# Designing a minibinder for a Methanoculleus DUF4129 protein

The site on this DUF4129 domain-containing protein from Methanoculleus posed a problem of mixed chemistry: a tyrosine and an alanine lay among arginines and glutamates. A binder had to cover nonpolar surface while accommodating charges of both signs, which are costly to bury without partners.

Target sequence: MEEREIPPVEIGDLPPREAATLLFRALRARLGIPETKTPRNCARIAPDHAAFFERYELIRYAGEVPTEEELQWMKKEARGDEHAA

Starting 80-residue minibinder: QSRKERLINLMINELERVAAQHPDFVFDADQHRRLLAKDTGLEPDLIATFKIMLAGLRRAIREYAAALAAGKKPKSSASQ

Predicted structure:
Amino acid sequence: MEEREIPPVEIGDLPPREAATLLFRALRARLGIPETKTPRNCARIAPDHAAFFERYELIRYAGEVPTEEELQWMKKEARGDEHAA
Amino acid sequence: QSRKERLINLMINELERVAAQHPDFVFDADQHRRLLAKDTGLEPDLIATFKIMLAGLRRAIREYAAALAAGKKPKSSASQ
Repeated sequence: MEEREIPPVEIGDLPPREAATLLFRALRARLGIPETKTPRNCARIAPDHAAFFERYELIRYAGEVPTEEELQWMKKEARGDEHAA
Repeated sequence: QSRKERLINLMINELERVAAQHPDFVFDADQHRRLLAKDTGLEPDLIATFKIMLAGLRRAIREYAAALAAGKKPKSSASQ
């Protein structure tokens, strides 16, 4: 069993919406999407991650607060490895 | 200044007007302005983002008003 280099995101110490922003930036960076792209743009560019970007759009703009379960799901998706780390 | 800046000003003014229905409801105009400026490059995306912000604000205000009527501590959407 080998560990991969994935930067950890500390979710428990941050307000939930700030944690989501860090995870969004991590996913966008991993996918190579420019920092100028909105969450809506990101969903169009990377449809395999559309659920992530659509959820984040509500967190960022509509004032929704992610649950701890949602943050764990978002953290897994932002790490980017579907099958192996 | 720029067209985008003028649109953002109008959008923030509208959000402020809606939030003013409840003077104790905290609305962070500077934060919302930064979000609109940073995350939107094209006018249709800017408008779509504003509509999402407005819908979320209207929902938060309805929940705030309902909580006040019930004697609860209401949640504010103006912070983050």

All structures and changes in binding described here were computed, and none was checked by measurement.

In the starting model, binder Leu35 and Asp39 on helix 2 lay against target Arg60, with Leu35 also reaching Tyr61. From helix 3, binder Thr49, Ile52 and Met53 packed on that tyrosine, while Arg59 paired with target Glu64. A script chose the replacements. Each design was built on and compared with the best so far, called the reference.

## Helix 2, helix 3 and the connecting loop

D39F was predicted to impair binding. Binder Asp39 had packed against target Arg60 and formed a salt bridge with it. Phenylalanine cannot supply that negative charge, which may explain the loss, although the variant had no reliable docking arrangement to inspect.

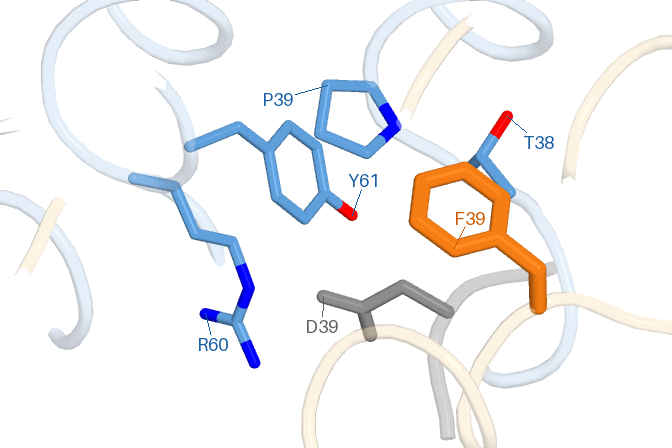
D39F overlaid on the earlier pose near target Arg60 and Tyr61, with the old side chain gray, the new one orange and target residues blue. Only one of the repeated predictions is pictured each time, with dashes for its possible hydrogen bonds; the text counts only contacts that most of the models share.

With D39P, predicted affinity decreased sharply, and the binder again could not be placed with confidence. Proline removed the same carboxylate, and it also lacks the backbone NH used in helical hydrogen bonding. In this sequence, losing the partner for target Arg60 was a plausible cause.

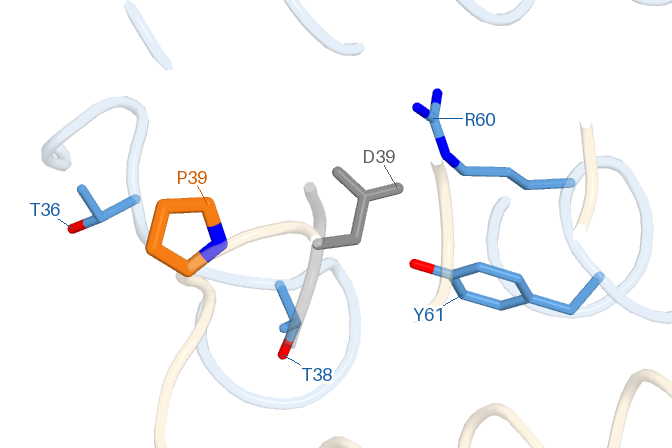
D39P overlaid on the earlier pose beside target Thr38, Arg60 and Tyr61.

A48K left predicted affinity essentially unchanged. Like the alanine before it, the lysine on binder helix 3 packed against target Arg40, but it also brought a positive charge near target Arg44. Any benefit from the longer chain may have been offset by repulsion, and Ala48 stayed.

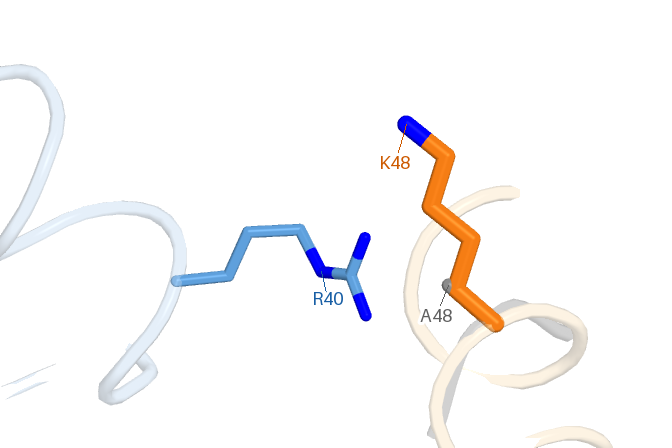
A48K beside target Arg40.

G41N was expected to enhance affinity and became the reference. Binder Gly41, in the loop between helices 2 and 3, had made no persistent contact, and the asparagine only grazed target Thr38 and Asn41. Such light contact explained little, though replacing a flexible glycine might have steadied the loop.

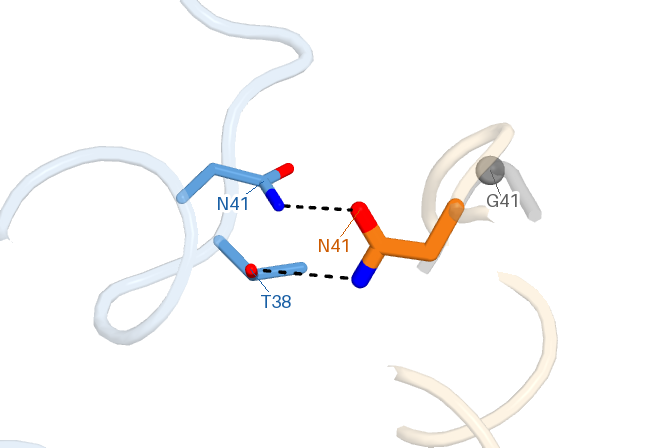
G41N near target Thr38 and Asn41.

## The edges of the interface

D39N+A48V+G56D was predicted to impair binding severely. In the new reference, binder Asp39 only brushed target Thr38, Ala48 rested on target Arg40, and Gly56 lay lightly against target Ala62. No dependable complex emerged for the variant. Valine is less favorable in helices than alanine, and aspartate added charge beside a nonpolar group, but the effects could not be separated.

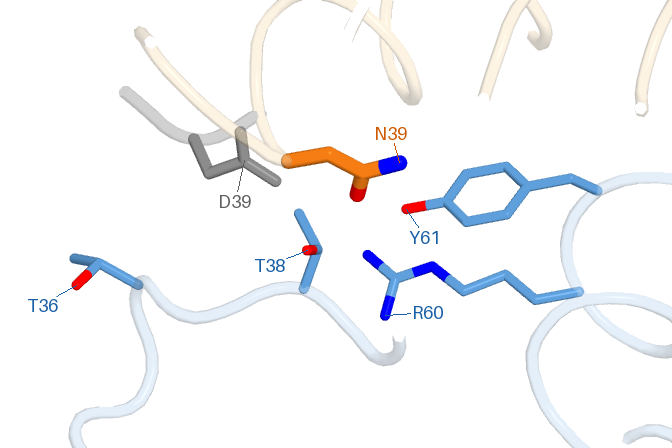
D39N overlaid on the earlier pose near target Thr38, Arg60 and Tyr61.

Predicted affinity also fell steeply for L35F+R59A+Q80K, whose position on the target was uncertain. Binder Leu35 had packed on target Tyr61, Arg59 had formed a salt bridge with target Glu64, and the terminal Gln80 had skimmed target Arg17. A bulkier ring, a deleted ion pair and a lysine near an arginine were all possible liabilities.

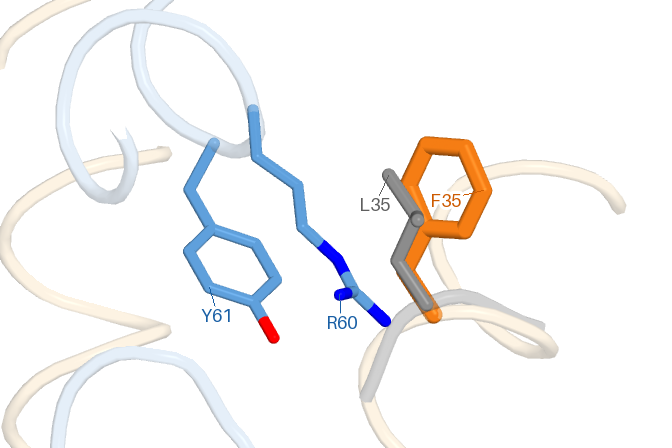
L35F overlaid on the earlier pose beside target Arg60 and Tyr61.

K38N made no appreciable difference to predicted binding and was not kept. Neither side chain at this helix 2 position held a steady target contact, consistent with the indifference to its charge. Elsewhere, binder Asp45 lost its packing against target Arg40 without an evident net cost.

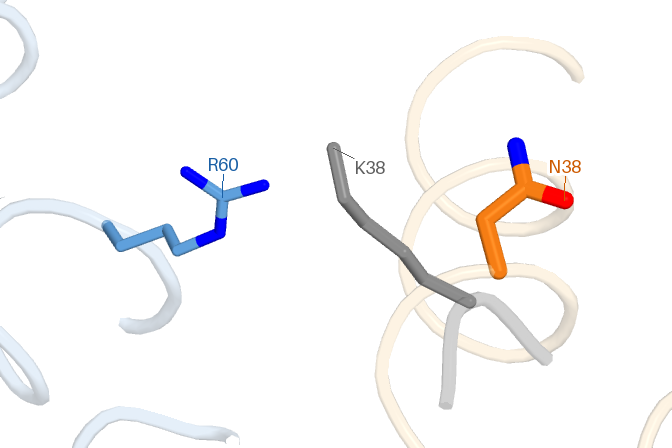
K38N near target Arg60.

K38E+D39P+N41Y was expected to bind about as well as the reference, which remained in place. Where binder Lys38 had made no lasting contact, glutamate formed a salt bridge with target Arg60 and a hydrogen bond to Tyr61. Binder Pro39 grazed target Thr38 as the aspartate had, and Tyr41 lightly touched target Lys37 and Asn41.

The contrast with D39P alone was instructive. Glu38 may have supplied the acidic partner that proline could not, although the loop also differed and Asp39 was contributing little contact in this reference.

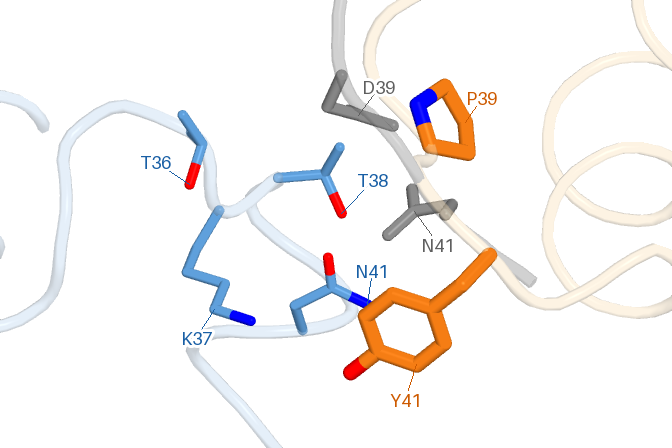
N41Y and D39P near target Thr36, Lys37, Thr38 and Asn41.

## Helix 3 and the target segment from Glu57 to Glu64

For T49Y+I52W+S79D, the prediction was a large decrease in affinity, with no trustworthy binding geometry. Binder Thr49 had packed on target Tyr61, and Ile52 on target Glu57, Tyr61 and Ala62. Two large aromatics may have overfilled this area. Binder Ser79 had used its backbone to hydrogen-bond with target Arg17, an interaction that aspartate could in principle have kept.

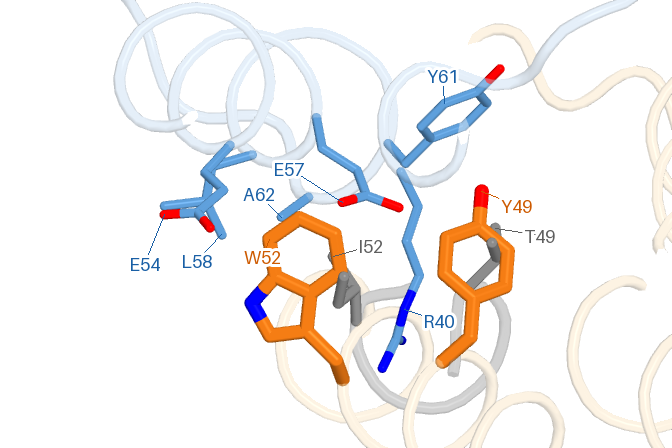
I52W and T49Y among target Arg40, Glu57, Tyr61 and Ala62.

K38R+G56R+R59Q was expected to reduce affinity greatly and gave no convincing complex. Binder Lys38 had lacked a steady partner, Gly56 had just reached target Ala62, and Arg59 had paired with target Glu64. Arginine might have been too large for the glycine's position, while neutral glutamine could not preserve the salt bridge.

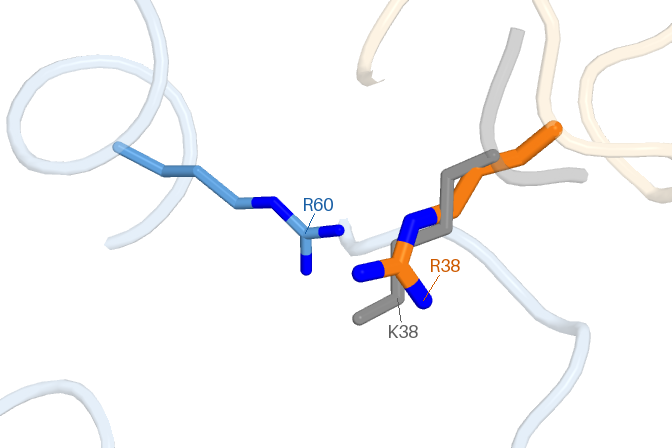
K38R overlaid on the earlier pose near target Arg60.

A48P+M53S+R59G was likewise predicted to impair binding heavily, leaving the docking unresolved. The original helix 3 residues had contacted target Arg40, Tyr61 and Glu64, respectively. Proline and glycine both tend to destabilize helices, and serine offers little of methionine's nonpolar surface, so the helix and its contacts could have suffered together.

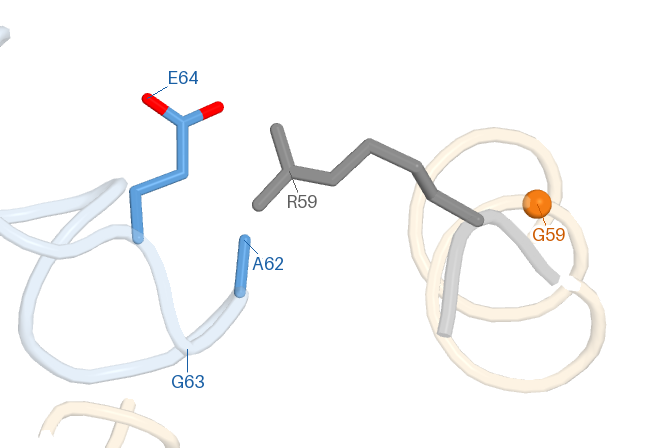
R59G overlaid on the earlier pose beside target Ala62, Gly63 and Glu64.

With D39N+R59H+Q80H, predicted affinity dropped substantially and no pose was well supported. Binder Asp39 and Gln80 had only skimmed target Thr38 and Arg17, making the ion pair between binder Arg59 and target Glu64 the most obvious casualty. Histidine is shorter than arginine and mostly neutral at physiological pH. Still, Arg59 was never replaced alone, so its importance remained an inference.

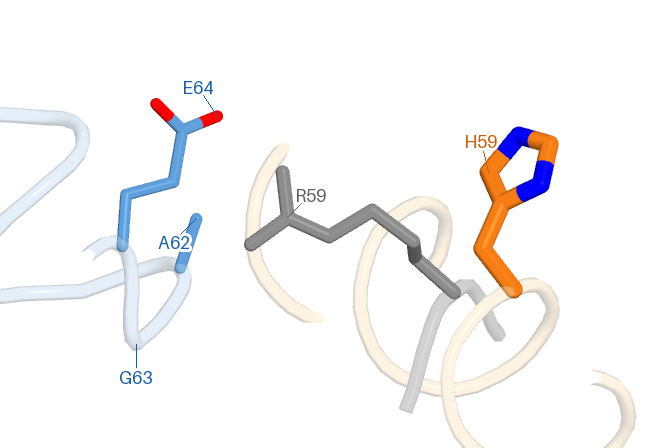
R59H overlaid on the earlier pose beside target Ala62, Gly63 and Glu64.

## The side chains around target Tyr61

L35M+P44E+T49I was predicted to improve binding greatly and became the reference. Binder Met35 packed on both target Arg60 and Tyr61, whereas leucine in the preceding reference had reached only the tyrosine. Binder Ile49 kept threonine's contact with Tyr61 while presenting a fully nonpolar side chain. Neither proline nor glutamate at binder position 44 made steady contact.

The neighboring contacts shifted too. Binder Asp45 gained packing on target Thr38 but lost its contact with Arg40 and its salt bridge with Arg44, and binder Ala48 also left Arg40. Better nonpolar coverage around the tyrosine was a reasonable explanation for the gain, though no single replacement could be credited.

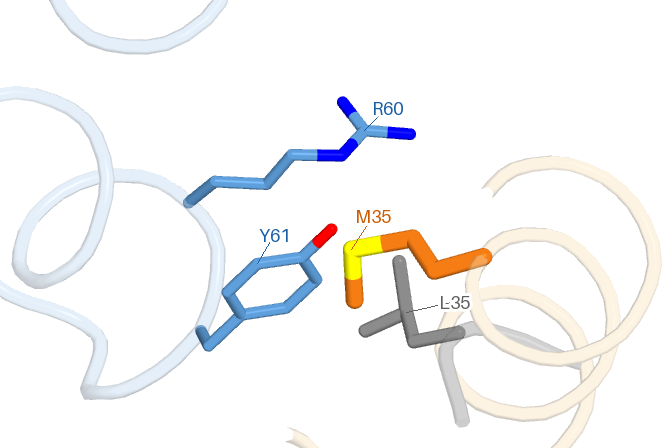
L35M against target Arg60 and Tyr61.

D45Y+I49V+M53F brought a large decrease in predicted affinity, and the binder had no reliable placement. Binder Asp45 had packed on target Thr38, with Ile49 and Met53 on target Tyr61. Shortening one of the tyrosine's partners while making the other rigid and aromatic may have spoiled the fit, as might the added bulk at position 45.

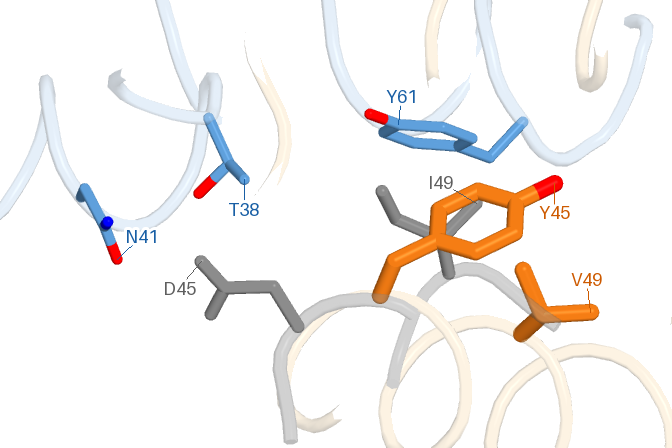
D45Y and I49V near target Thr38, Asn41 and Tyr61.

M53L alone was expected to reduce affinity sharply. The leucine on binder helix 3 still packed against target Tyr61, so the contacts did not account for the decline. Methionine's longer, unbranched chain may have followed the ring more closely than leucine could, despite their similar size and nonpolar character.

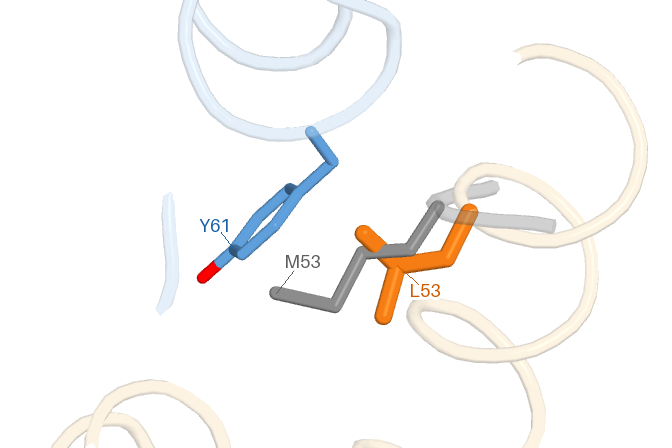
M53L against target Tyr61.

Predicted binding was much weaker for D45Y+I49T+A78G, with no credible docked structure. Binder Asp45 had contacted target Thr38, Ile49 had covered target Tyr61, and Ala78 in the tail had brushed target Arg17, Gly63 and Val65. Returning to threonine may have surrendered nonpolar packing, but earlier references had docked with it, which left the other replacements under suspicion as well.

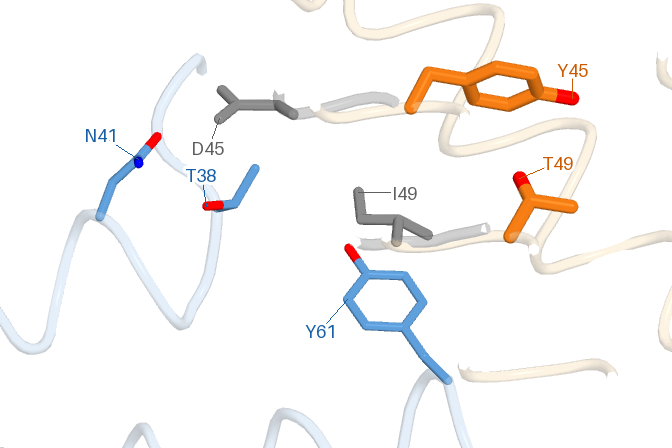
D45Y and I49T overlaid on the earlier pose near target Thr38, Asn41 and Tyr61.

D39V+I49V+A78E was predicted to impair binding strongly. In this reference, binder Asp39 formed a salt bridge with target Arg60 and both hydrogen-bonded to and packed on Tyr61. Valine exchanged these for packing on target Thr38. Binder Val49 still met the tyrosine, and Glu78 grazed target Ala62 and Gly63, having lost alanine's light contact with Arg17 and Val65.

Binder Thr40 also lost contact with target Thr38, while binder Lys38 came close to the like-charged target Arg60. Leaving that arginine without an acidic partner was a likely contributor, though the design did not isolate it.

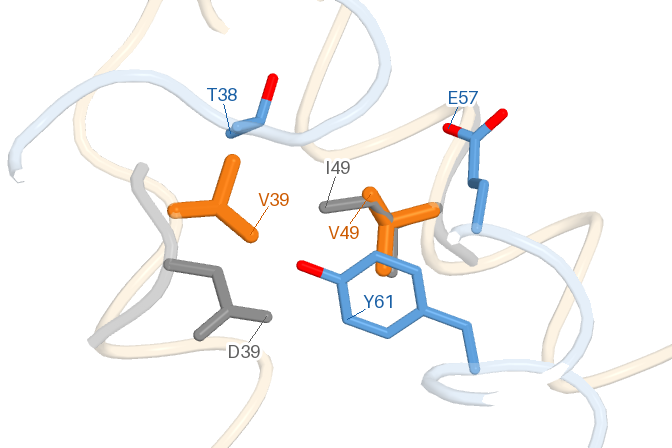
D39V and I49V near target Thr38, Glu57 and Tyr61, with the old binder overlaid on the new pose.

For M35T+D45H+I52V, predicted affinity decreased by a wide margin. Binder Thr35 kept contact with target Tyr61 but no longer reached Arg60. Binder Val52 retained target Glu57 and Tyr61 but lost Ala62. His45 packed on target Thr38 as aspartate had, while binder Thr40 lost that contact. The shorter side chains seemed to cover too little of the surface around the tyrosine.

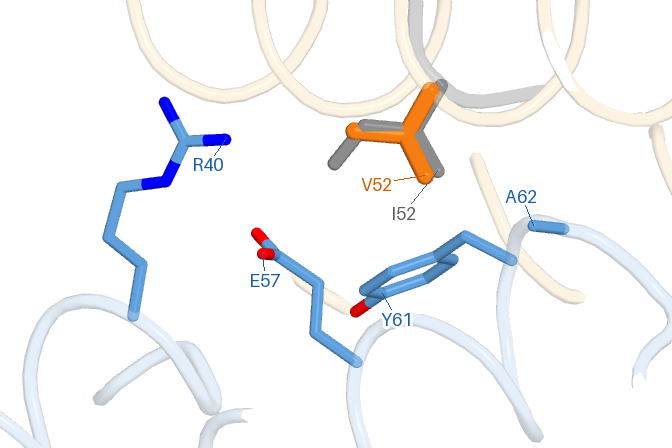
I52V among target Arg40, Glu57, Tyr61 and Ala62.

## The interface as a whole

The best design carried G41N+L35M+P44E+T49I. It had a confidently modelled interface and was predicted to bind far better than the starting minibinder.

Final sequence: QSRKERLINLMINELERVAAQHPDFVFDADQHRRMLAKDTNLEEDLIAIFKIMLAGLRRAIREYAAALAAGKKPKSSASQ

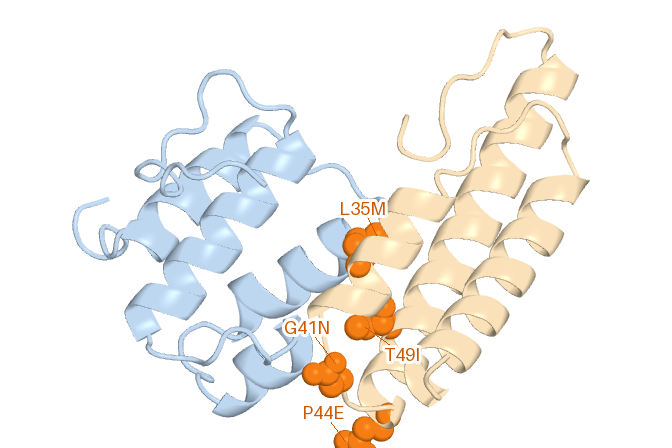
The final complex, with the target pale blue, the binder pale orange and side chains that differ from the start shown as orange spheres.

The predictions favored surrounding target Tyr61 with aliphatic side chains of suitable reach. Binder Met35 spanned target Arg60 and Tyr61, Ile49 and Met53 lay against the ring, and Ile52 extended the patch to target Glu57 and Ala62. The methionine at position 53 had the most direct support, since even leucine was a poor substitute.

They also favored an acidic partner for target Arg60, supplied by binder Asp39 in the final model and by Glu38 in one alternative. Binder Thr40 and Asp45 packed on target Thr38, and asparagine was preferred to glycine at loop position 41. Keeping binder Arg59 looked prudent, although its salt bridge with target Glu64 was not among the final model's main contacts.

The changes to avoid, on these predictions, were removing the acid near target Arg60 without a substitute, shortening the binder side chains around target Tyr61, and introducing aromatics at binder positions 35, 45, 49, 52 or 53. The last two cautions came from combined replacements and were less certain for any individual position.